# Reshaping a nanobody against a carboxymuconolactone decarboxylase family protein

The starting design is a nanobody that rests against the helices and nearby loops of its target, a carboxymuconolactone decarboxylase family protein from Actinomycetes. All structures and outcomes here are computed predictions, untested by experiment.

Target: MARLTPVARRAAPPQVRAIYDDIFSPGRDPVAEPGTATGSPGDFWTVLANVPEIIVHARAFADDFVRSTSRELSRAQRELVIVRAAFNVESRFEYSQHRKFLRATGYPEEKADEIPVWTTSTAFSPQERVLLALTDEISLGGGRSQDITYDRLRAHFSEVAIVEASYIAAQYVMFGLLCRSLQLEYDAIPERCEEVTPQ

Starting nanobody: EVQLVESGGGLVQPGGSLRLSCTTSTSIFSRIAFGWYRQAPGKQRELVASISDEGITAYADSMKGRFTISRDNARNTVFLEMNNLTTEDTAVYYCNAFLPRSAFSYSEYWGQGTQVTVSS

The two are predicted to dock like this:
């Protein structure tokens, strides 16, 4: 159960209601009727709606960096970064949801199953390996990147793509920390977020 | 909302072939990623094949070479061509539609399923 009180639809300002309509269906109160076609309880949105700008920013981020078709990184590359960052921060919610997003890009499930052990796996290309290494440096190493990592990144990616990858990795670390600290997306509702047990 | 209608199931002999279809009336068909799942009696539903909105396909290892997923955006239809069928392919086959909506949220839709039975 979340640590803080969610914002019911009737108490929400108009910008929050618009986001609720988009995410949870028009007119639905996601506090009274949690568990949606979104595959999650939805309390990331309803608890953080106590500060409306946070969910406004989270939606804008998703539009520009998760859903966008105009980024230098492909959708599969972005989801690979997200799934690895989620694994590293131990956000079961993020990991579960973004494994589904990664699958939707056409990424093979058997390959995605090896992301937790990418360092010993033979499934990943050089481009994928350097994205995974960068993600680990951000999410596990506190941003202490090695020169060799950047040499390899530049061999495969533009500087714009490297900034995109770095930003996405850091953003999902931040989201994961919030979900864990506030106990978001943990619930006994009928539709549950499925999470992978840490190895 | 997106409604999915599967067809093309039925009874077939081992070694035979079937073509499943999944149709929908949505105007946003080209933005949706699709999958075929199956569920045999007493087993969990499992992914058979997926196809992204850009046409990128993936297959479960046990299906490679036998099954082909495709999409026809002009007809709002997704297909599963199944060849060299065995009794282990007997299951209800479900069409799945997946549409990302936010940083964590998506819309997901399921058809009612179509039975495939492989028996001599």

Residues are numbered sequentially along each chain, not by an antibody scheme. The nanobody's CDR3 loop makes most of the contacts, running across target Phe101 and toward Trp45 and Phe93. CDR2 forms salt bridges with target Arg75, and the framework meets target Arg103 and Glu110.

Each variant changes nanobody residues in the baseline, the best design so far.

## Variant 1

Problem: Thr57 grazes target Gly106, while Phe104 packs against target Phe44, Phe93, Glu94, Tyr172 and Phe175. What do p.Thr57Val and p.Phe104Thr do?

Solution: They are expected to hurt badly, and no reliable pose emerges. Threonine may be too short for this largely aromatic pocket, though the two effects cannot be separated.

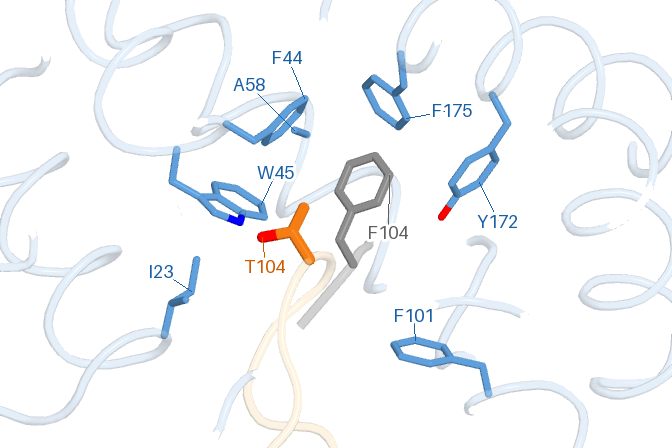
p.Phe104Thr overlaid on the baseline near target Phe44, Tyr172 and Phe175, with the old side chain gray, the new orange and target residues blue. These views use one predicted model apiece and draw its polar contacts as dashes; only those that persist from model to model count as bonds in the text.

## Variant 2

Problem: Beside Phe104 in its pocket, Ser105 touches target Thr38 and hydrogen-bonds to target Trp45. How do p.Phe104Gly and p.Ser105Met fare?

Solution: This pair is expected to hurt severely, leaving the placement uncertain. Glycine probably empties the pocket and loosens the loop.

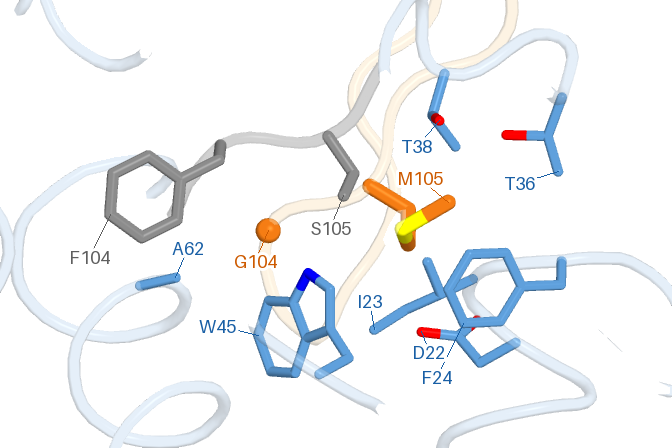
p.Phe104Gly and p.Ser105Met overlaid on the baseline near target Ile23, Phe24 and Trp45.

## Variant 3

Problem: Arg101 makes hydrogen bonds with target Asp22 and Arg67, and Tyr106 lies against target Thr38, Gln97, Lys100 and Phe101. What follows from p.Arg101Asp and p.Tyr106Leu?

Solution: The variant is expected to hurt greatly and finds no convincing pose. Aspartate may repel target Asp22, while leucine cannot make tyrosine's hydrogen bond to target Lys100.

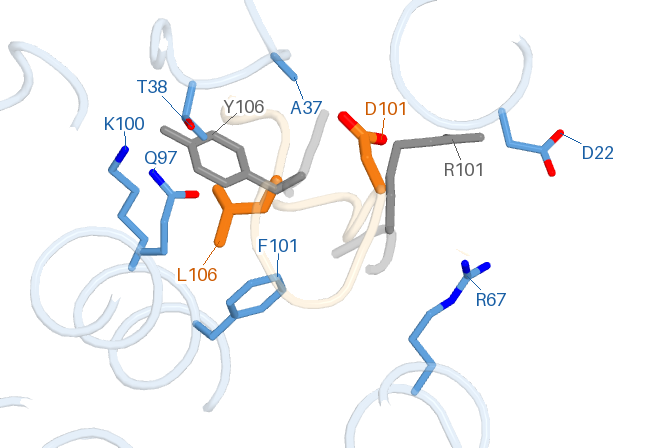
p.Arg101Asp and p.Tyr106Leu with target Asp22, Thr38, Lys100 and Phe101.

## Variant 4

Problem: Arg101 bonds to the backbone of target Asp22, and Ser105 to target Trp45. What about p.Arg101Asn with p.Ser105Val?

Solution: Both together are expected to hurt badly, with no dependable pose. Asparagine lacks arginine's reach and charge, and branched valine may fit poorly beside target Trp45.

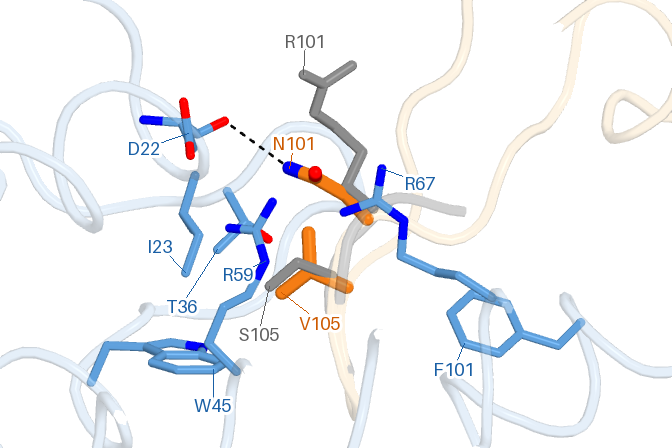
p.Arg101Asn and p.Ser105Val with target Asp22, Trp45 and Arg67.

## Variant 5

Problem: Pro100 rests on target Phe101, and Ser105 contacts target Thr38 and Trp45. What comes of p.Pro100Ile and p.Ser105Met?

Solution: They are expected to help, and this becomes the baseline. Ile100 touches target Arg67 as well as Phe101. Met105 spreads across target Ile23, Phe24, Ser40, Pro41, Gly42 and Trp45. The added packing plausibly outweighs the loss of Glu54's salt bridge to target Arg75. Methionine's presence here also points to glycine as the problem in variant 2.

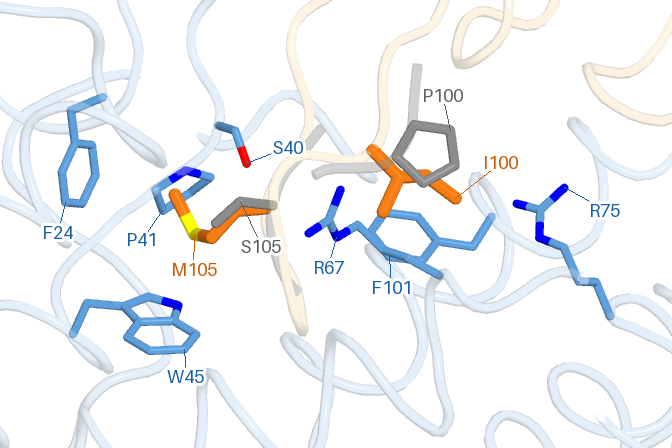
p.Pro100Ile and p.Ser105Met with target Phe24, Pro41, Trp45, Arg67 and Phe101.

## Variant 6

Problem: Ile100 packs against target Arg67 and Phe101, and Ala103's backbone bonds to target Trp45. How do p.Ile100Arg and p.Ala103Gly perform?

Solution: They are expected to hurt severely, and the pose becomes unreliable. Arginine may repel target Arg67, and glycine could make the loop too flexible.

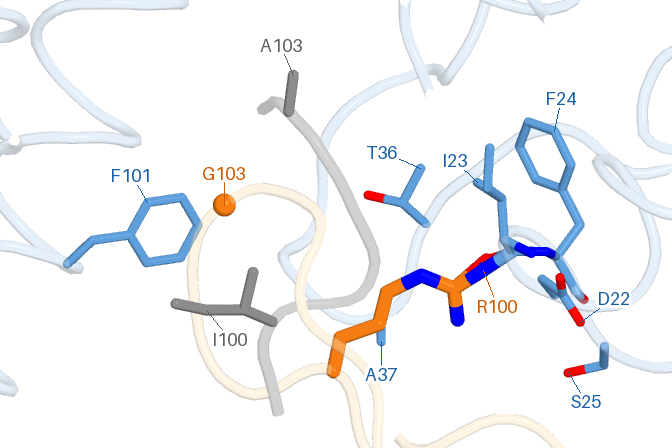
p.Ile100Arg and p.Ala103Gly with target Asp22, Ile23 and Phe101.

## Variant 7

Problem: Phe98 covers target Lys100, Phe101 and Ala104, while Ile100 also touches target Phe101. What do p.Phe98Val and p.Ile100Thr bring?

Solution: The pair is expected to hurt greatly, giving no trustworthy pose. A smaller residue and a more polar one probably weaken the nonpolar cover over target Phe101.

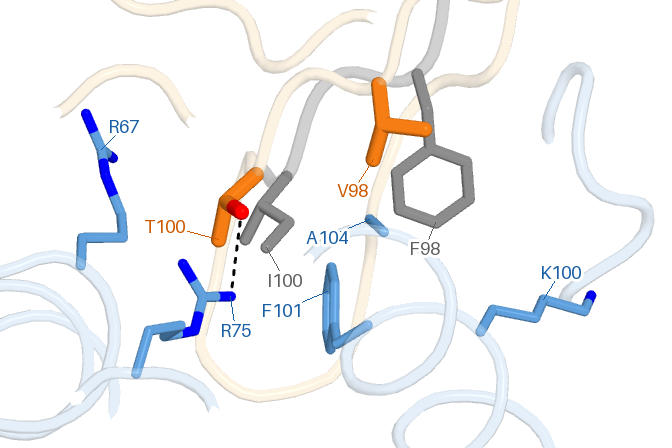
p.Phe98Val and p.Ile100Thr with target Arg67, Lys100, Phe101 and Ala104.

## Variant 8

Problem: Ser50 has no lasting target contact, and Phe104 fills the pocket containing target Phe44, Phe93 and Glu94. What happens with p.Ser50Asn and p.Phe104Asn?

Solution: These changes are expected to help and are carried forward. Asn50 bonds to the backbone of target Arg103. Asn104 still packs against target Phe44 and Phe93 and adds hydrogen bonds to target Trp45 and Glu94. Glu54's salt bridge also returns. The pocket apparently accepts a polar side chain that reaches its bonding partners, although neither change can claim the gain alone.

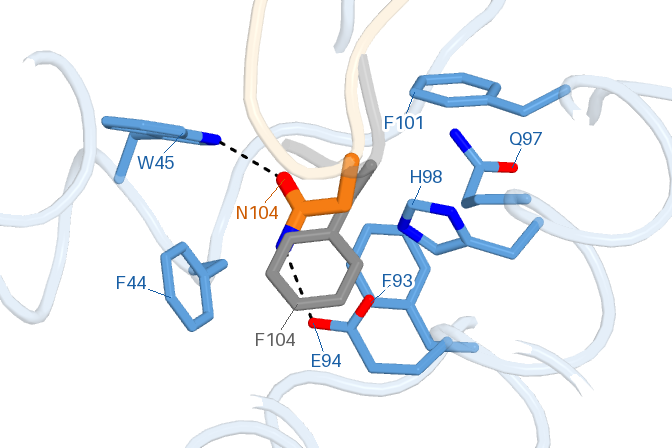
p.Phe104Asn with target Phe44, Trp45, Phe93 and Glu94.

## Variant 9

Problem: Phe98 lies on target Lys100, Phe101 and Ala104, and Ser107 brushes target Thr38. Where do p.Phe98Tyr and p.Ser107Tyr lead?

Solution: They are expected to hurt badly. Tyr98 bonds to target Arg103 but loses the old packing, and Tyr107 bonds to the backbone of target Ile23. Glu54 loses its salt bridge. The new bonds seem a poor exchange for these contacts.

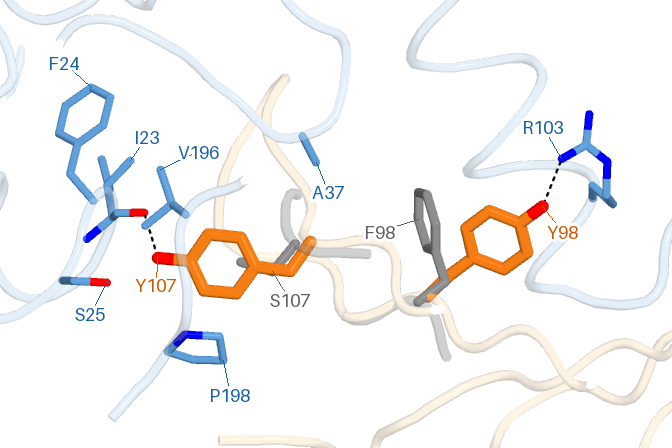
p.Phe98Tyr and p.Ser107Tyr with target Ile23, Phe24 and Arg103.

## Variant 10

Problem: Arg31 sits near the like-charged target Arg67, and Ile32 has no regular contact. Arg101 now only skims target Asp22, Ile23 and Arg67, as Ser107 does target Thr38. What do p.Arg31His, p.Ile32Met, p.Arg101Lys and p.Ser107Asp do?

Solution: The set is expected to help and becomes the baseline. His31 and Met32 make no lasting contact, but the close pairing of positive charges is gone. Lys101 bonds to target Asp22's backbone and packs on target Ile23, while Asp107 bonds to target Thr38. Less repulsion and firmer contacts may both contribute.

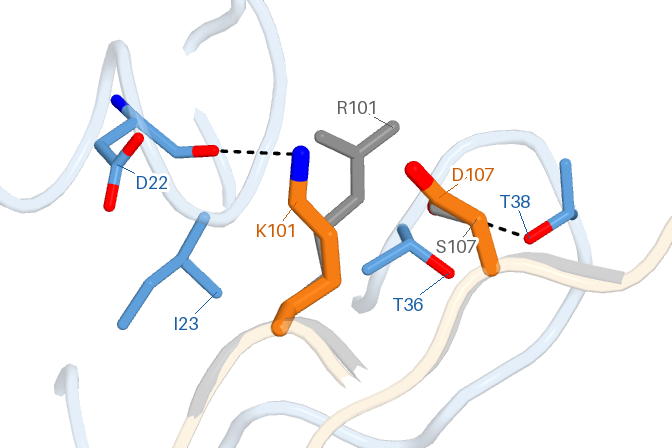
p.Arg101Lys and p.Ser107Asp with target Asp22, Ile23 and Thr38.

## Variant 11

Problem: Asp53 pairs with target Arg75, Phe98 and Tyr106 pack on target Lys100 and Phe101, and Tyr109 touches target Thr38. How do p.Asp53Val, p.Phe98Glu, p.Tyr106Arg and p.Tyr109Arg fare?

Solution: The combination is expected to hurt severely, with no credible pose. It removes a salt bridge and replaces three aromatic rings with charges, any of which could be responsible.

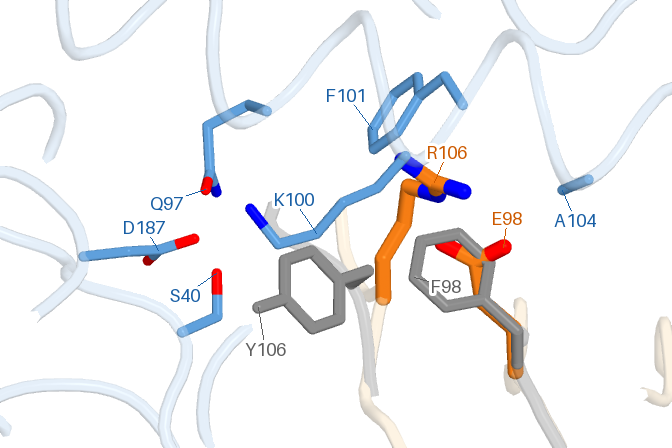
p.Phe98Glu and p.Tyr106Arg overlaid on the baseline near target Gln97, Lys100 and Phe101.

## Variant 12

Problem: Asn50 bonds to target Arg103's backbone, and Ile100 packs against target Arg67 and Phe101. What follows from p.Asn50Ile and p.Ile100Val?

Solution: They are expected to make little difference, so the baseline stays. Ile50 trades the hydrogen bond for packing on target Arg103, and Val100 keeps both contacts. That bond therefore seems dispensable, and a smaller nonpolar side chain appears adequate at position 100.

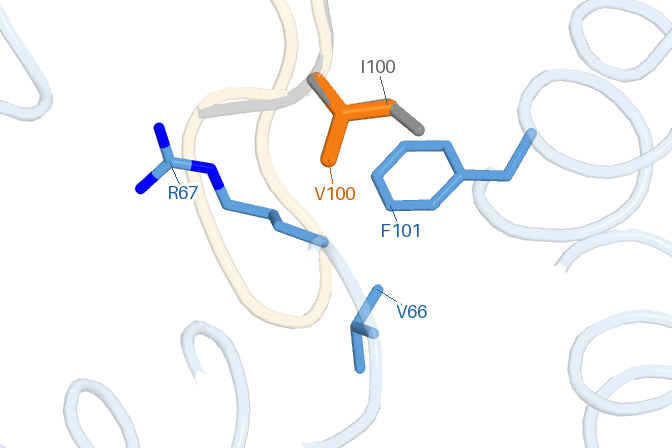
p.Ile100Val with target Val66, Arg67 and Phe101.

## Variant 13

Problem: Asn50 bonds to target Arg103, while Met105 lies among target Ile23, Phe24, Pro41 and Trp45. What about p.Asn50Leu and p.Met105Asn?

Solution: This variant is expected to hurt. Leu50 packs on target Arg103 and Ala104. Asn105 bonds to target Ser40, Pro41 and Trp45 but no longer reaches target Phe24. Since variant 12 tolerates a nonpolar residue at position 50, losing methionine's packing is the likelier cause.

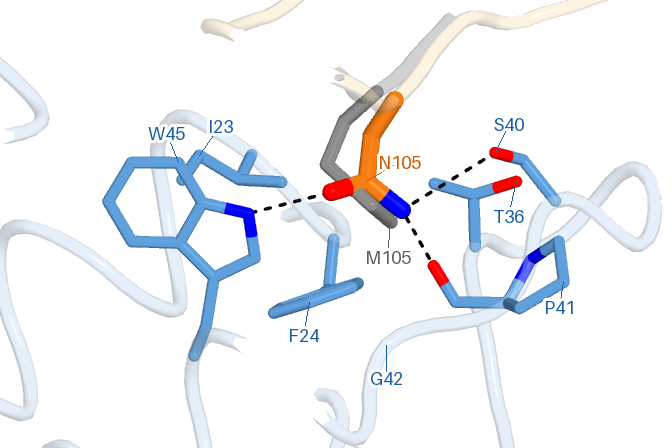
p.Met105Asn with target Ile23, Phe24, Ser40, Pro41 and Trp45.

## Variant 14

Problem: Ser102 touches target Ile23 and Trp45, and Asn104 hydrogen-bonds to target Trp45 and Glu94. What comes of p.Ser102Ile and p.Asn104Gln?

Solution: They are expected to hurt greatly. Ile102 adds contact with target Arg59. Gln104 keeps the bond to target Glu94 but loses target Trp45 and Phe44, and Met105 slips off target Ser40 and Pro41. The extra bulk may displace the loop.

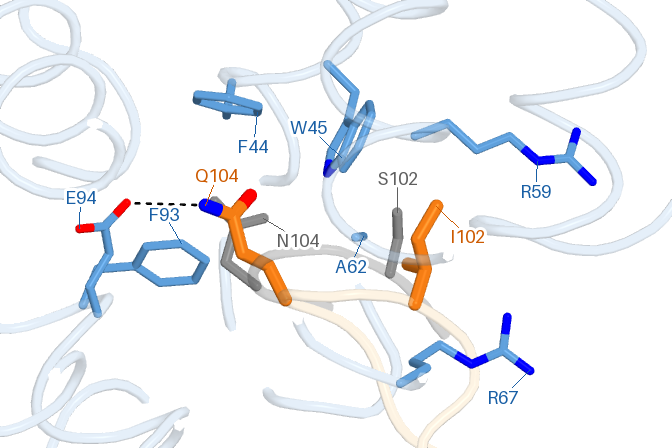
p.Ser102Ile and p.Asn104Gln with target Phe44, Trp45, Arg59 and Glu94.

## Variant 15

Problem: Glu54 forms a salt bridge with target Arg75, and Phe98 covers target Lys100, Phe101 and Ala104. How do p.Glu54Ser and p.Phe98Leu perform?

Solution: They are expected to hurt badly, and no reliable pose remains. Variant 5 improves despite losing this salt bridge, so suspicion falls on leucine, which lacks phenylalanine's flat ring.

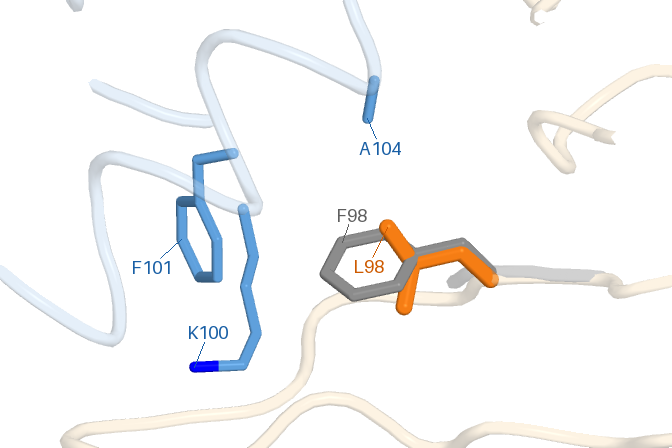
p.Phe98Leu overlaid on the baseline near target Lys100, Phe101 and Ala104.

## What the target wants

The best design is variant 10, which also carries the changes from variants 5 and 8. It is predicted to be far better than the start, with a confidently modelled interface.

Final nanobody: EVQLVESGGGLVQPGGSLRLSCTTSTSIFSHMAFGWYRQAPGKQRELVANISDEGITAYADSMKGRFTISRDNARNTVFLEMNNLTTEDTAVYYCNAFLIKSANMYDEYWGQGTQVTVSS

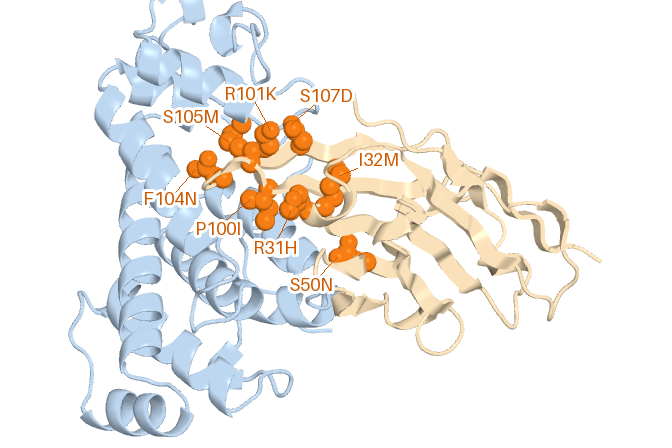
The final complex, with the target pale blue, the nanobody pale orange and side chains that differ from the start as orange spheres.

The predictions favor a nonpolar cover over target Phe101, made from Phe98, Tyr106 and isoleucine or valine at position 100. They favor long, flexible Met105 against target Ile23, Phe24 and Trp45. At position 104, asparagine suits the polar partners in the pocket, and phenylalanine is also accommodated.

Around this core, the favored design places Lys101 by target Asp22, Asp107 by target Thr38, and Asp53 and Glu54 by target Arg75. Position 50 accepts asparagine or isoleucine.

Because changes always come in groups, the cautions are inferences. The predictions argue against replacing Phe98, putting glycine at positions 103 or 104, enlarging the residues at 102 and 104 together, or bringing positive charge close to target Arg67.